# A nanobody against a UPF0033 domain-containing protein

The target, a UPF0033 domain-containing protein or one domain of it: MAERQKIDARGAFCPGPLMELIAALKLASIGDEVDVWSSDKGSASDIPAWCAKVGHSVVETSEHDGYWSVVVRKAK

The starting nanobody (VHH): EVQLVESGGGLVQPGGSLRLSCAASGSVPDDTNPAWYRQAPGKGRELVAGIDKYGDLMYADSVKGRFTISRDNAKNTLYLQMNSLRPEDTAVYYCAFIRFDMDYVKLTEYWGQGTLVTVSS

Predicted complex (target, then binder):
Amino acid sequence: MAERQKIDARGAFCPGPLMELIAALKLASIGDEVDVWSSDKGSASDIPAWCAKVGHSVVETSEHDGYWSVVVRKAK
Amino acid sequence: EVQLVESGGGLVQPGGSLRLSCAASGSVPDDTNPAWYRQAPGKGRELVAGIDKYGDLMYADSVKGRFTISRDNAKNTLYLQMNSLRPEDTAVYYCAFIRFDMDYVKLTEYWGQGTLVTVSS
Repeated sequence: MAERQKIDARGAFCPGPLMELIAALKLASIGDEVDVWSSDKGSASDIPAWCAKVGHSVVETSEHDGYWSVVVRKAK
Repeated sequence: EVQLVESGGGLVQPGGSLRLSCAASGSVPDDTNPAWYRQAPGKGRELVAGIDKYGDLMYADSVKGRFTISRDNAKNTLYLQMNSLRPEDTAVYYCAFIRFDMDYVKLTEYWGQGTLVTVSS
């Protein structure tokens, strides 16, 4: 069963939020999802870019008041 | 080797202004995320303002509307214009250029020595 973990990286600056995602995915199982919250727009761009490069899925992105949420599914 | 040198710190009264400069020497990679951080005595280091590698700006909530970060690529210099200064802005201010290499999953950090800003009535 896929699980969704939340990473609250608001307040961190690029590339901090991406680094937290990478660490979490290292411990995750294939199919698990990680929802990363960041306050910097650069991280909202970095996370999808990195996922595309290594082959993980971006399930969704959303903009909230003061932060972005990017949900990533581990694919390999 | 990249070297960062901060300048422009000093003593200023509340409501005053200062402009910090961070001169980078050496070959600074294009994909860095330049930023100003600060550390008050007895506290952890916190982000003040940054320009990510995509050119987007981020400011800490406590400084929004008062501080402006900018960069002069021709002079390889990062600036922080600090207006409406308050006693709680007292800290050592550091510039940093931080790079993450997506291919090798490698973090490289360049830090300056810091410049002291004291805001006191």

The site on the target includes loop residues Gly11 to Pro15, Ser39 and Asp40. Its helices contribute the nonpolar Leu18, Met19, Ile22, Ala49, Trp50 and Val54, along with Lys41, Gly42, Ser45, Asp46 and Lys53.

All structures and binding outcomes here are computed predictions, not experimental measurements. Numbering is sequential along each chain, and residues belong to the nanobody unless marked as the target's. Each design is made from, and compared with, the template: the best design up to that point.

## The CDRs around target Phe13, Lys41 and Lys53

Problem: What does Asn33Leu do in CDR1?

Solution: The design is less likely to bind, by the model, and is dropped. Asn33 rests against target Phe13 and Cys14, whereas the leucine version cannot be placed reliably on the target. Leucine is similar in size, so its shape or lack of polarity may be the difficulty.

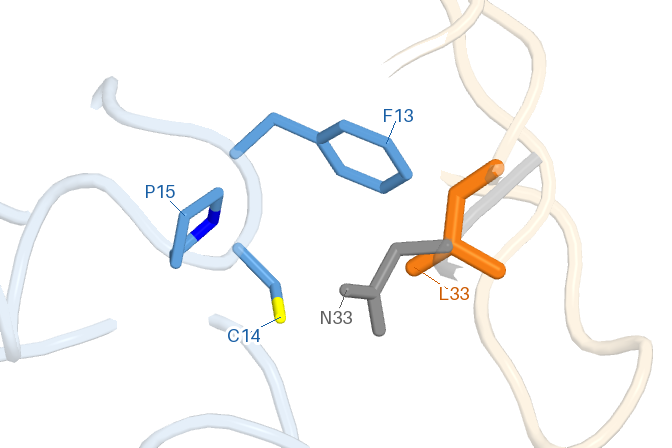
Asn33Leu beside target Phe13, Cys14 and Pro15, with the old side chain gray, the new one orange and target residues blue. Only one of the repeated predictions is pictured each time, with dashes for its possible hydrogen bonds; the discussion ignores those that don't recur across predictions.

Problem: How does Asp103Gln fare in CDR3?

Solution: The prediction is about level, and the template stays. Asp103 forms a salt bridge with target Lys53, which neutral glutamine only brushes. The charge pair seems dispensable, perhaps because water competes for it.

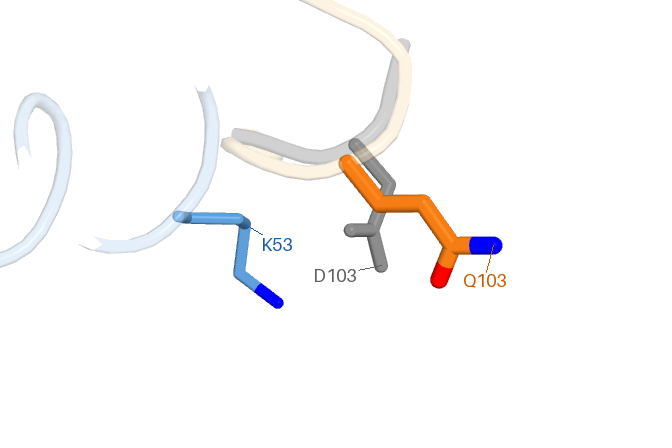
Asp103Gln with target Lys53.

Problem: What follows from Asp52Met in CDR2?

Solution: It brings a predicted loss and is not kept. Asp52 lies against target Phe13 and Gly42 and hydrogen-bonds to that glycine's backbone. Methionine is longer and poorly suited to such a bond, which may be why its binding arrangement is uncertain.

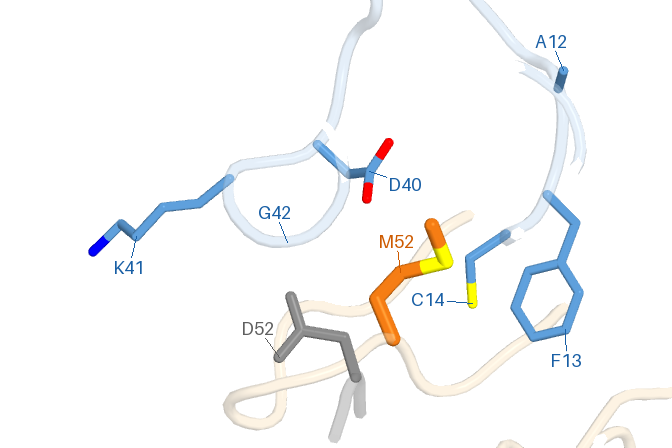
Asp52Met among target Phe13, Cys14, Asp40 and Gly42.

Problem: What is the effect of Gly50Val in CDR2?

Solution: The calculation strongly disfavors it, so glycine stays. Gly50 only grazes target Phe13, and with valine no dependable complex emerges. Having no side chain, glycine probably leaves room for the target's ring, which also meets Ala35, Leu47 and Met58.

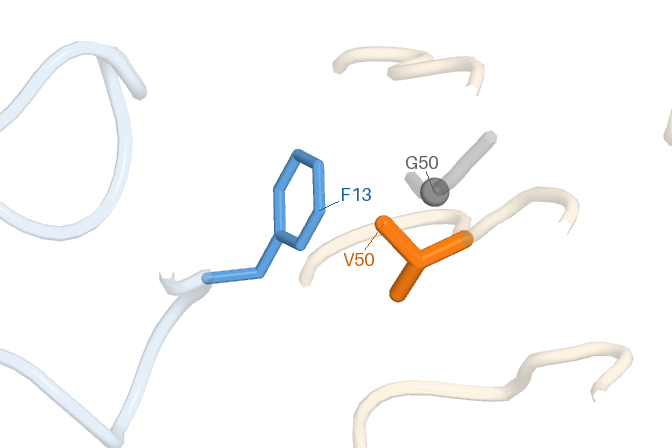
Gly50Val beside target Phe13.

Problem: How does Asp56Glu compare in CDR2?

Solution: The design is about as likely to bind, by the model, and the template is unchanged. Both acids lie against target Lys41. That lysine's flexible side chain can presumably accommodate either length.

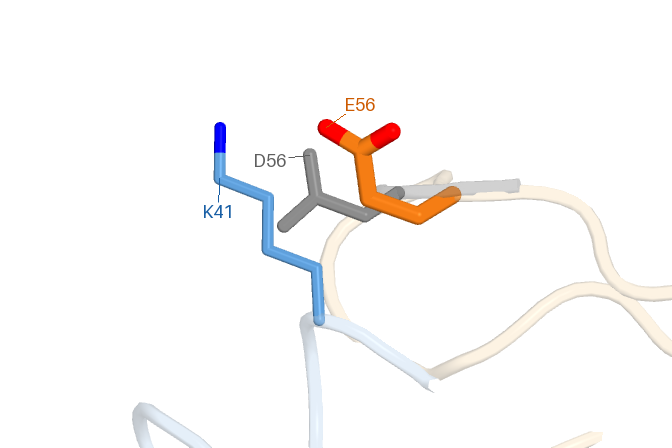
Asp56Glu with target Lys41.

Problem: What happens when Gly50Arg in CDR2 joins Met102Leu in CDR3?

Solution: The pair gives a large predicted loss and is discarded. In the template, Gly50 skims target Phe13, and Met102 covers target Asp46, Ala49, Trp50 and Lys53. The new design has no trustworthy placement. The earlier valine result makes crowding at position 50 the likelier cause, but leucine's share is unknown.

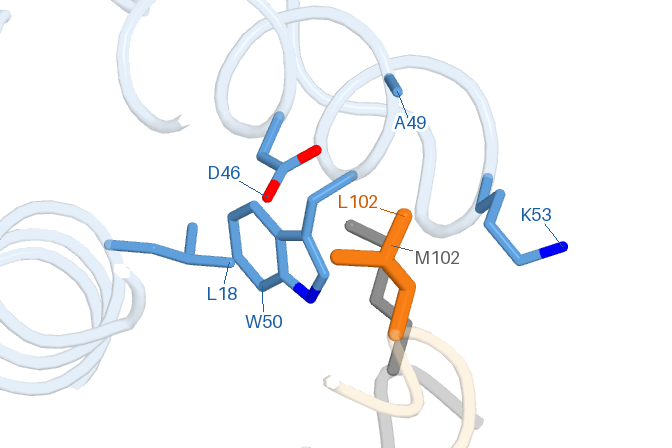
Met102Leu near target Asp46, Ala49, Trp50 and Lys53.

## CDR1, CDR2 and the CDR3 patch on the helices

Problem: What does Pro34Leu do in CDR1?

Solution: It is favored by the calculation and becomes the template. Both proline and leucine have only marginal contact with target Phe13, so direct contact does not explain the gain. Replacing proline may relax the local backbone. Elsewhere, Asp56 gains a salt bridge with target Lys41.

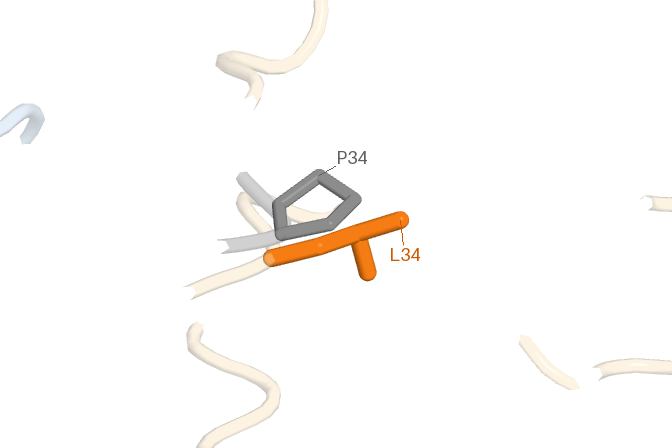
Pro34Leu, with no target residue close enough to be drawn.

Problem: How does Phe100Val fare in CDR3?

Solution: This design is less likely to bind, by the model, and is set aside. Phe100 spans target Pro15, Leu18, Met19 and Ile22, while valine reaches only the proline. Val105 moves against target Ile22, and the Asp56 salt bridge disappears. A small side chain apparently leaves too much of this nonpolar patch uncovered.

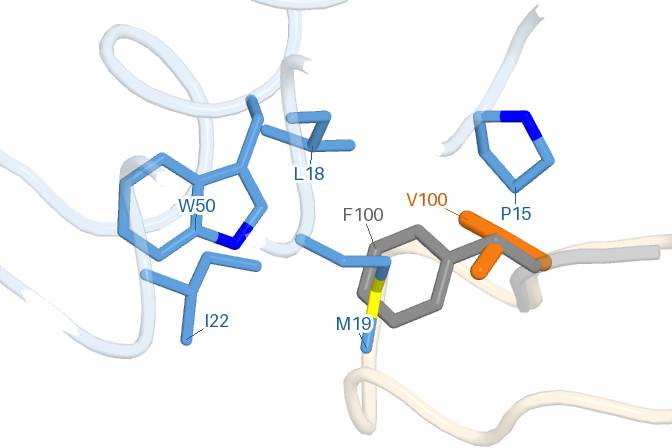
Phe100Val facing target Pro15, Leu18, Met19 and Ile22.

Problem: What comes of Lys53Arg in CDR2 with Met102Phe in CDR3?

Solution: There is no clear predicted change, and neither is adopted. Arginine preserves lysine's salt bridge with target Asp46. Phenylalanine keeps methionine's contact with target Trp50, exchanging target Asp46 and Lys53 for Leu18 and Ala49. Asn33 also leaves target Phe13. Each mutation retains the general chemistry of its position, though opposing effects could be cancelling.

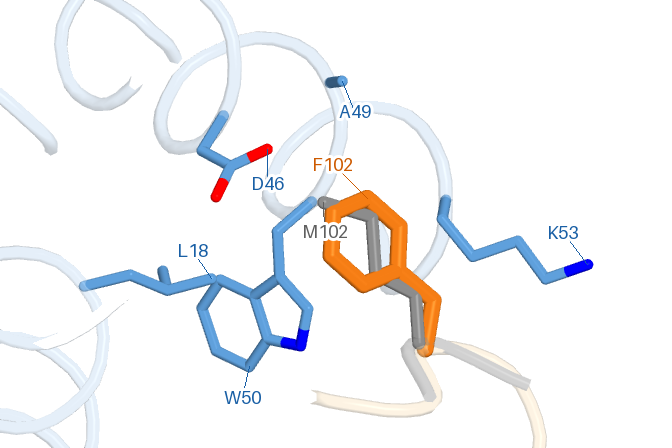
Met102Phe near target Leu18, Ala49 and Trp50.

Problem: What is the effect of Ile51Phe in CDR2?

Solution: The calculation is essentially indifferent, so Ile51 stays. Either residue makes only glancing contact with target Phe13, and Asn33 loses its contact with that ring. The side chain at 51 probably points away from the target, which would explain the tolerance for bulk.

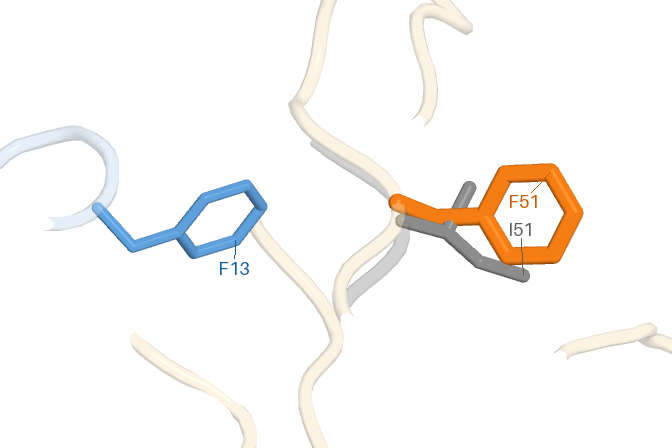
Ile51Phe near target Phe13.

Problem: How do Phe100Tyr and Val105Gln fare together in CDR3?

Solution: They yield a predicted gain, and both enter the template. Tyrosine covers the same target Pro15, Leu18, Met19 and Ile22 as phenylalanine. Val105 has no consistent contact, while glutamine just reaches target Val54. Both mutations add polar groups, which may suit the patch's edge, but neither can be credited alone.

Elsewhere, the nanobody's Lys53 settles against target Asp46, and Asp52 nears the like-charged target Asp40. Met102 leaves target Lys53, and the Asp56 salt bridge is lost, so the gain evidently does not need it.

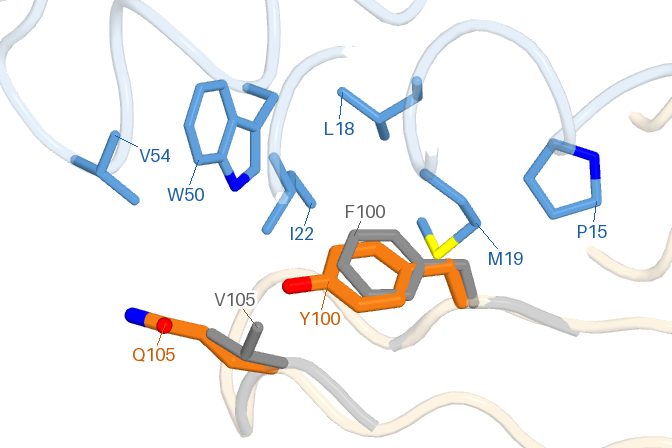
Phe100Tyr and Val105Gln with target Pro15, Leu18, Met19, Ile22 and Val54.

## The helical face, from target Asp46 to Ile22

Problem: What follows from Tyr54His in CDR2?

Solution: Predicted binding holds roughly steady, and the template keeps tyrosine. Tyr54 lies along target Gly42, Ser45 and Asp46, hydrogen-bonding to the aspartate. Histidine retains that bond and the glycine contact, and meets the serine through a hydrogen bond. Either polar ring seems to serve.

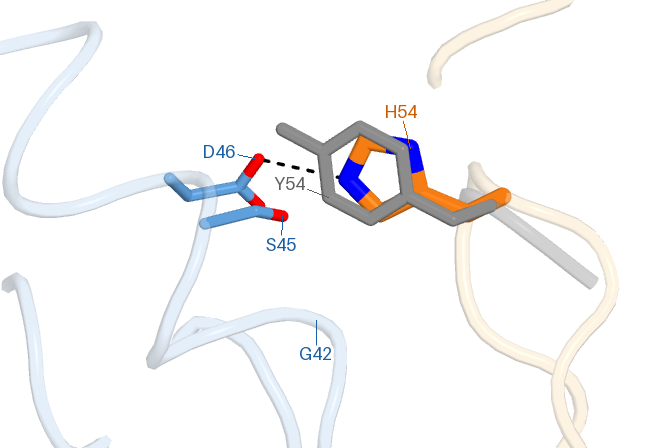
Tyr54His with target Gly42, Ser45 and Asp46.

Problem: What does Gly50Leu in CDR2 do alongside Tyr100Met in CDR3?

Solution: The design is far less likely to bind, by the model, and is dropped. Leucine, like glycine, hardly meets target Phe13, but Asn33, Ala35 and Asp52 all lose that ring, suggesting it is displaced. Methionine holds target Pro15, Leu18 and Met19 but gives up Ile22. New contacts from Met58, Met102 and Gln105, to target Ser39, Lys53 and Ile22 respectively, do not compensate. Either mutation could contribute.

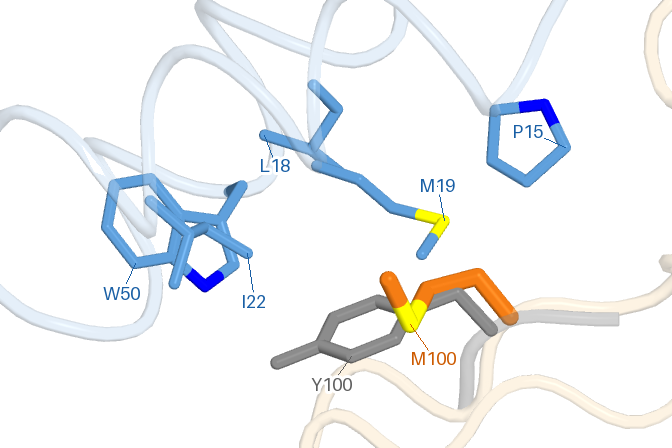
Tyr100Met facing target Pro15, Leu18, Met19 and Ile22.

Problem: How does Met102Asp compare in CDR3?

Solution: It is disfavored by the calculation and not retained. Methionine lies across target Asp46, Ala49 and Trp50, whereas aspartate only grazes target Lys53. A short acid is probably a poor match for a largely nonpolar surface bearing its own negative charge. Tyr104 moves onto target Leu18 and Trp50 and hydrogen-bonds to target Asp46, without recovering the loss.

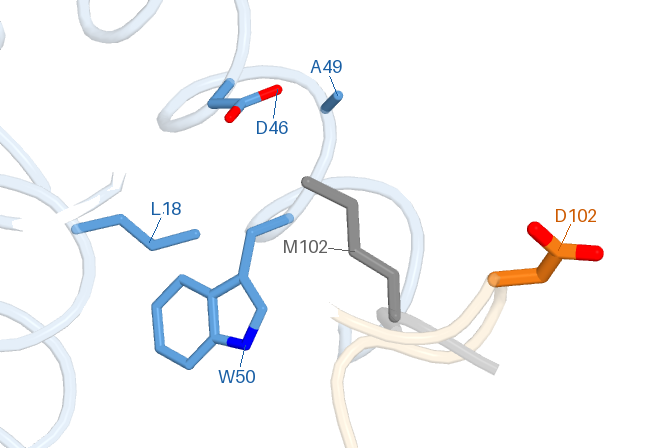
Met102Asp near target Leu18, Asp46, Ala49 and Trp50.

Problem: What is the effect of Tyr100Asp in CDR3?

Solution: The predicted loss is large, so tyrosine stays. The ring's contacts with target Pro15, Leu18, Met19 and Ile22 vanish, and aspartate finds no lasting partner, probably because its charge is costly to bury there. Tyr104 picks up target Ile22, and Met58 trades target Ala12 for Ser39. Asn33 slips off target Phe13, and the nanobody's Lys53 fits less closely against target Asp46.

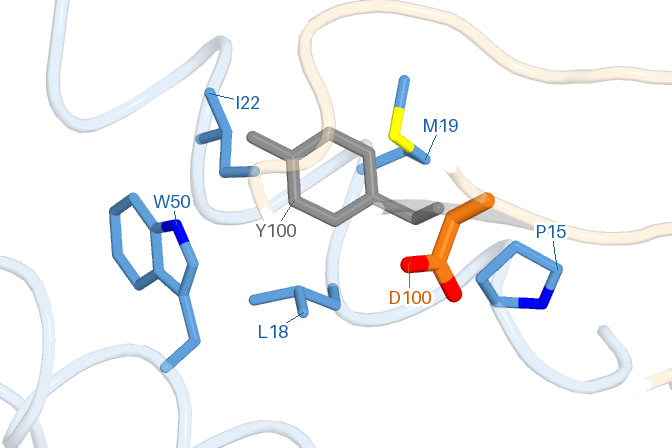
Tyr100Asp facing target Pro15, Leu18, Met19 and Ile22.

## CDR1 and CDR2 beside target Cys14

Problem: What comes of Gly50Val with Asp52Asn in CDR2?

Solution: The pair is heavily disfavored by the calculation and is discarded. Gly50 and Asp52 border target Phe13, with the aspartate bonded to the backbone of target Gly42 and close to target Asp40. Asparagine would remove that charge repulsion, but the model cannot settle on a complex. Gly50Val alone gives a large loss in the starting design, so this says little about asparagine.

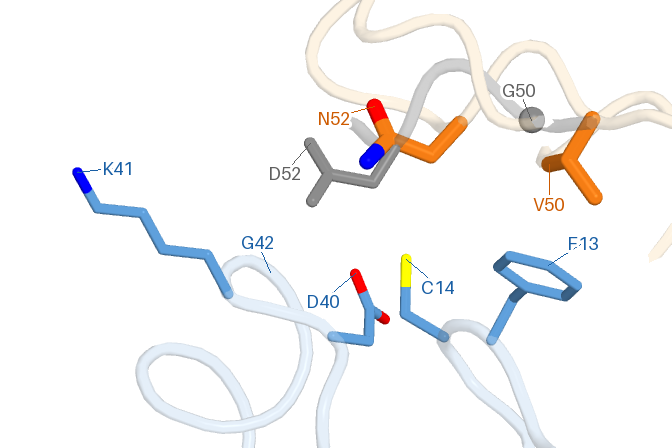
Gly50Val and Asp52Asn near target Phe13, Asp40 and Gly42.

Problem: How does Asn33Tyr fare in CDR1?

Solution: The result is a predicted loss, and Asn33 remains. Tyrosine keeps target Cys14, swaps target Phe13 for Pro15 and hydrogen-bonds to target Asp46. The nanobody's Lys53 loses its close fit against that aspartate, and Asp52 moves away from target Asp40. Taken with the leucine result, this suggests the position prefers a compact polar residue, even over a ring offering a new hydrogen bond.

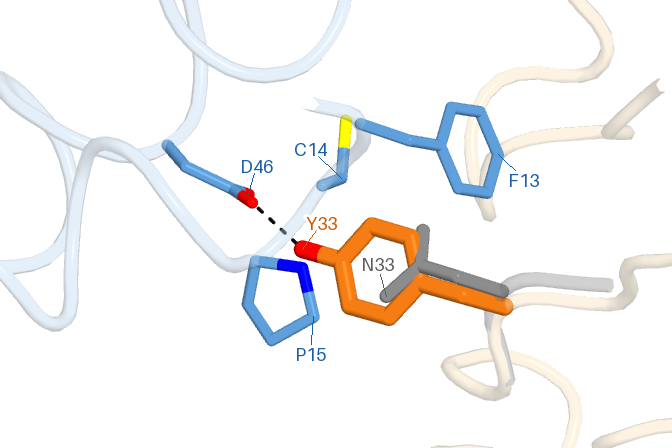
Asn33Tyr among target Phe13, Cys14, Pro15 and Asp46.

Problem: What does Lys53His do in CDR2?

Solution: The design is more likely to bind, by the model, and becomes the template. Lysine's salt bridge and close fit with target Asp46 give way to a histidine hydrogen bond. Asp52 gains target Cys14 and moves clear of target Asp40, while Asn33 leaves target Phe13. A shorter, less flexible donor may seat the loop better than lysine or arginine, though arginine is not tested alone.

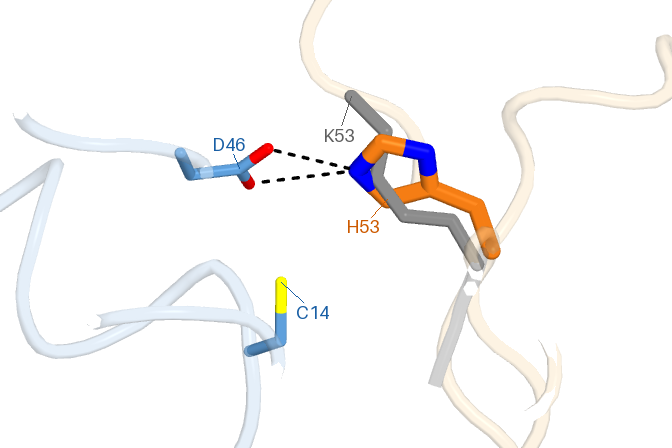
Lys53His with target Cys14 and Asp46.

Problem: What follows from Asn33His in CDR1 with Gly50Arg in CDR2?

Solution: Binding becomes much less likely, by the model, and neither is kept. In the template, Asn33 touches target Cys14 and Gly50 sits at the fringe of target Phe13. With both changed, the placement is unreliable. Every design with a side chain at 50 suffers a large predicted loss, which points to arginine, although histidine may contribute.

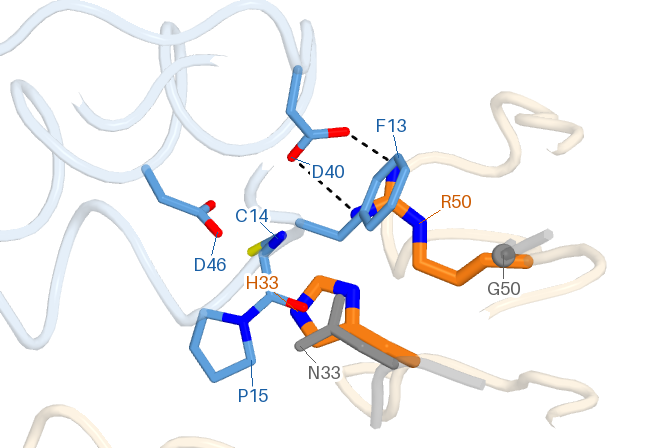
Asn33His and Gly50Arg near target Phe13, Cys14 and Asp46.

## What the target wants

The best design carries Pro34Leu, Lys53His, Phe100Tyr and Val105Gln. It is far more likely to bind than the start, by the model, and its predicted interface is confident.

Its sequence: EVQLVESGGGLVQPGGSLRLSCAASGSVPDDTNLAWYRQAPGKGRELVAGIDHYGDLMYADSVKGRFTISRDNAKNTLYLQMNSLRPEDTAVYYCAFIRYDMDYQKLTEYWGQGTLVTVSS

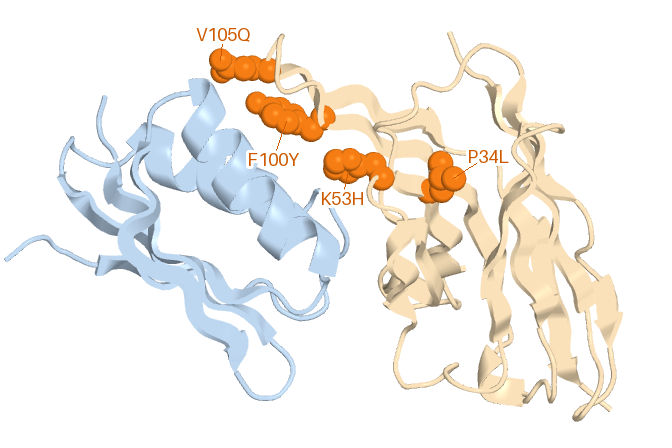
The whole final complex, with the target pale blue, the nanobody pale orange and side chains that differ from the start as orange spheres.

Around target Phe13, the predictions favor open space at Gly50, bordered by Ala35, Leu47, Asp52 and Met58. They favor compact polar residues nearby: Asn33 against target Cys14, and Asp52 bonded to the backbone of target Gly42. Leucine is preferred to proline at 34, probably for indirect reasons.

On the nonpolar patch, they favor an aromatic ring at 100, here tyrosine introduced together with Gln105. Ile98 and Leu107 add contacts with target Pro15 and Met19, respectively. Position 102 appears to need a sizeable nonpolar side chain against target Trp50.

At target Asp46, they favor hydrogen-bond donors: histidine at 53, and tyrosine or histidine at 54. Position 56 accepts either acid, and the salt bridge from 103 appears optional.

The calculations argue against adding a side chain at 50, placing leucine or tyrosine at 33 or methionine at 52, shrinking the ring at 100 to valine, and putting aspartate at 100 or 102.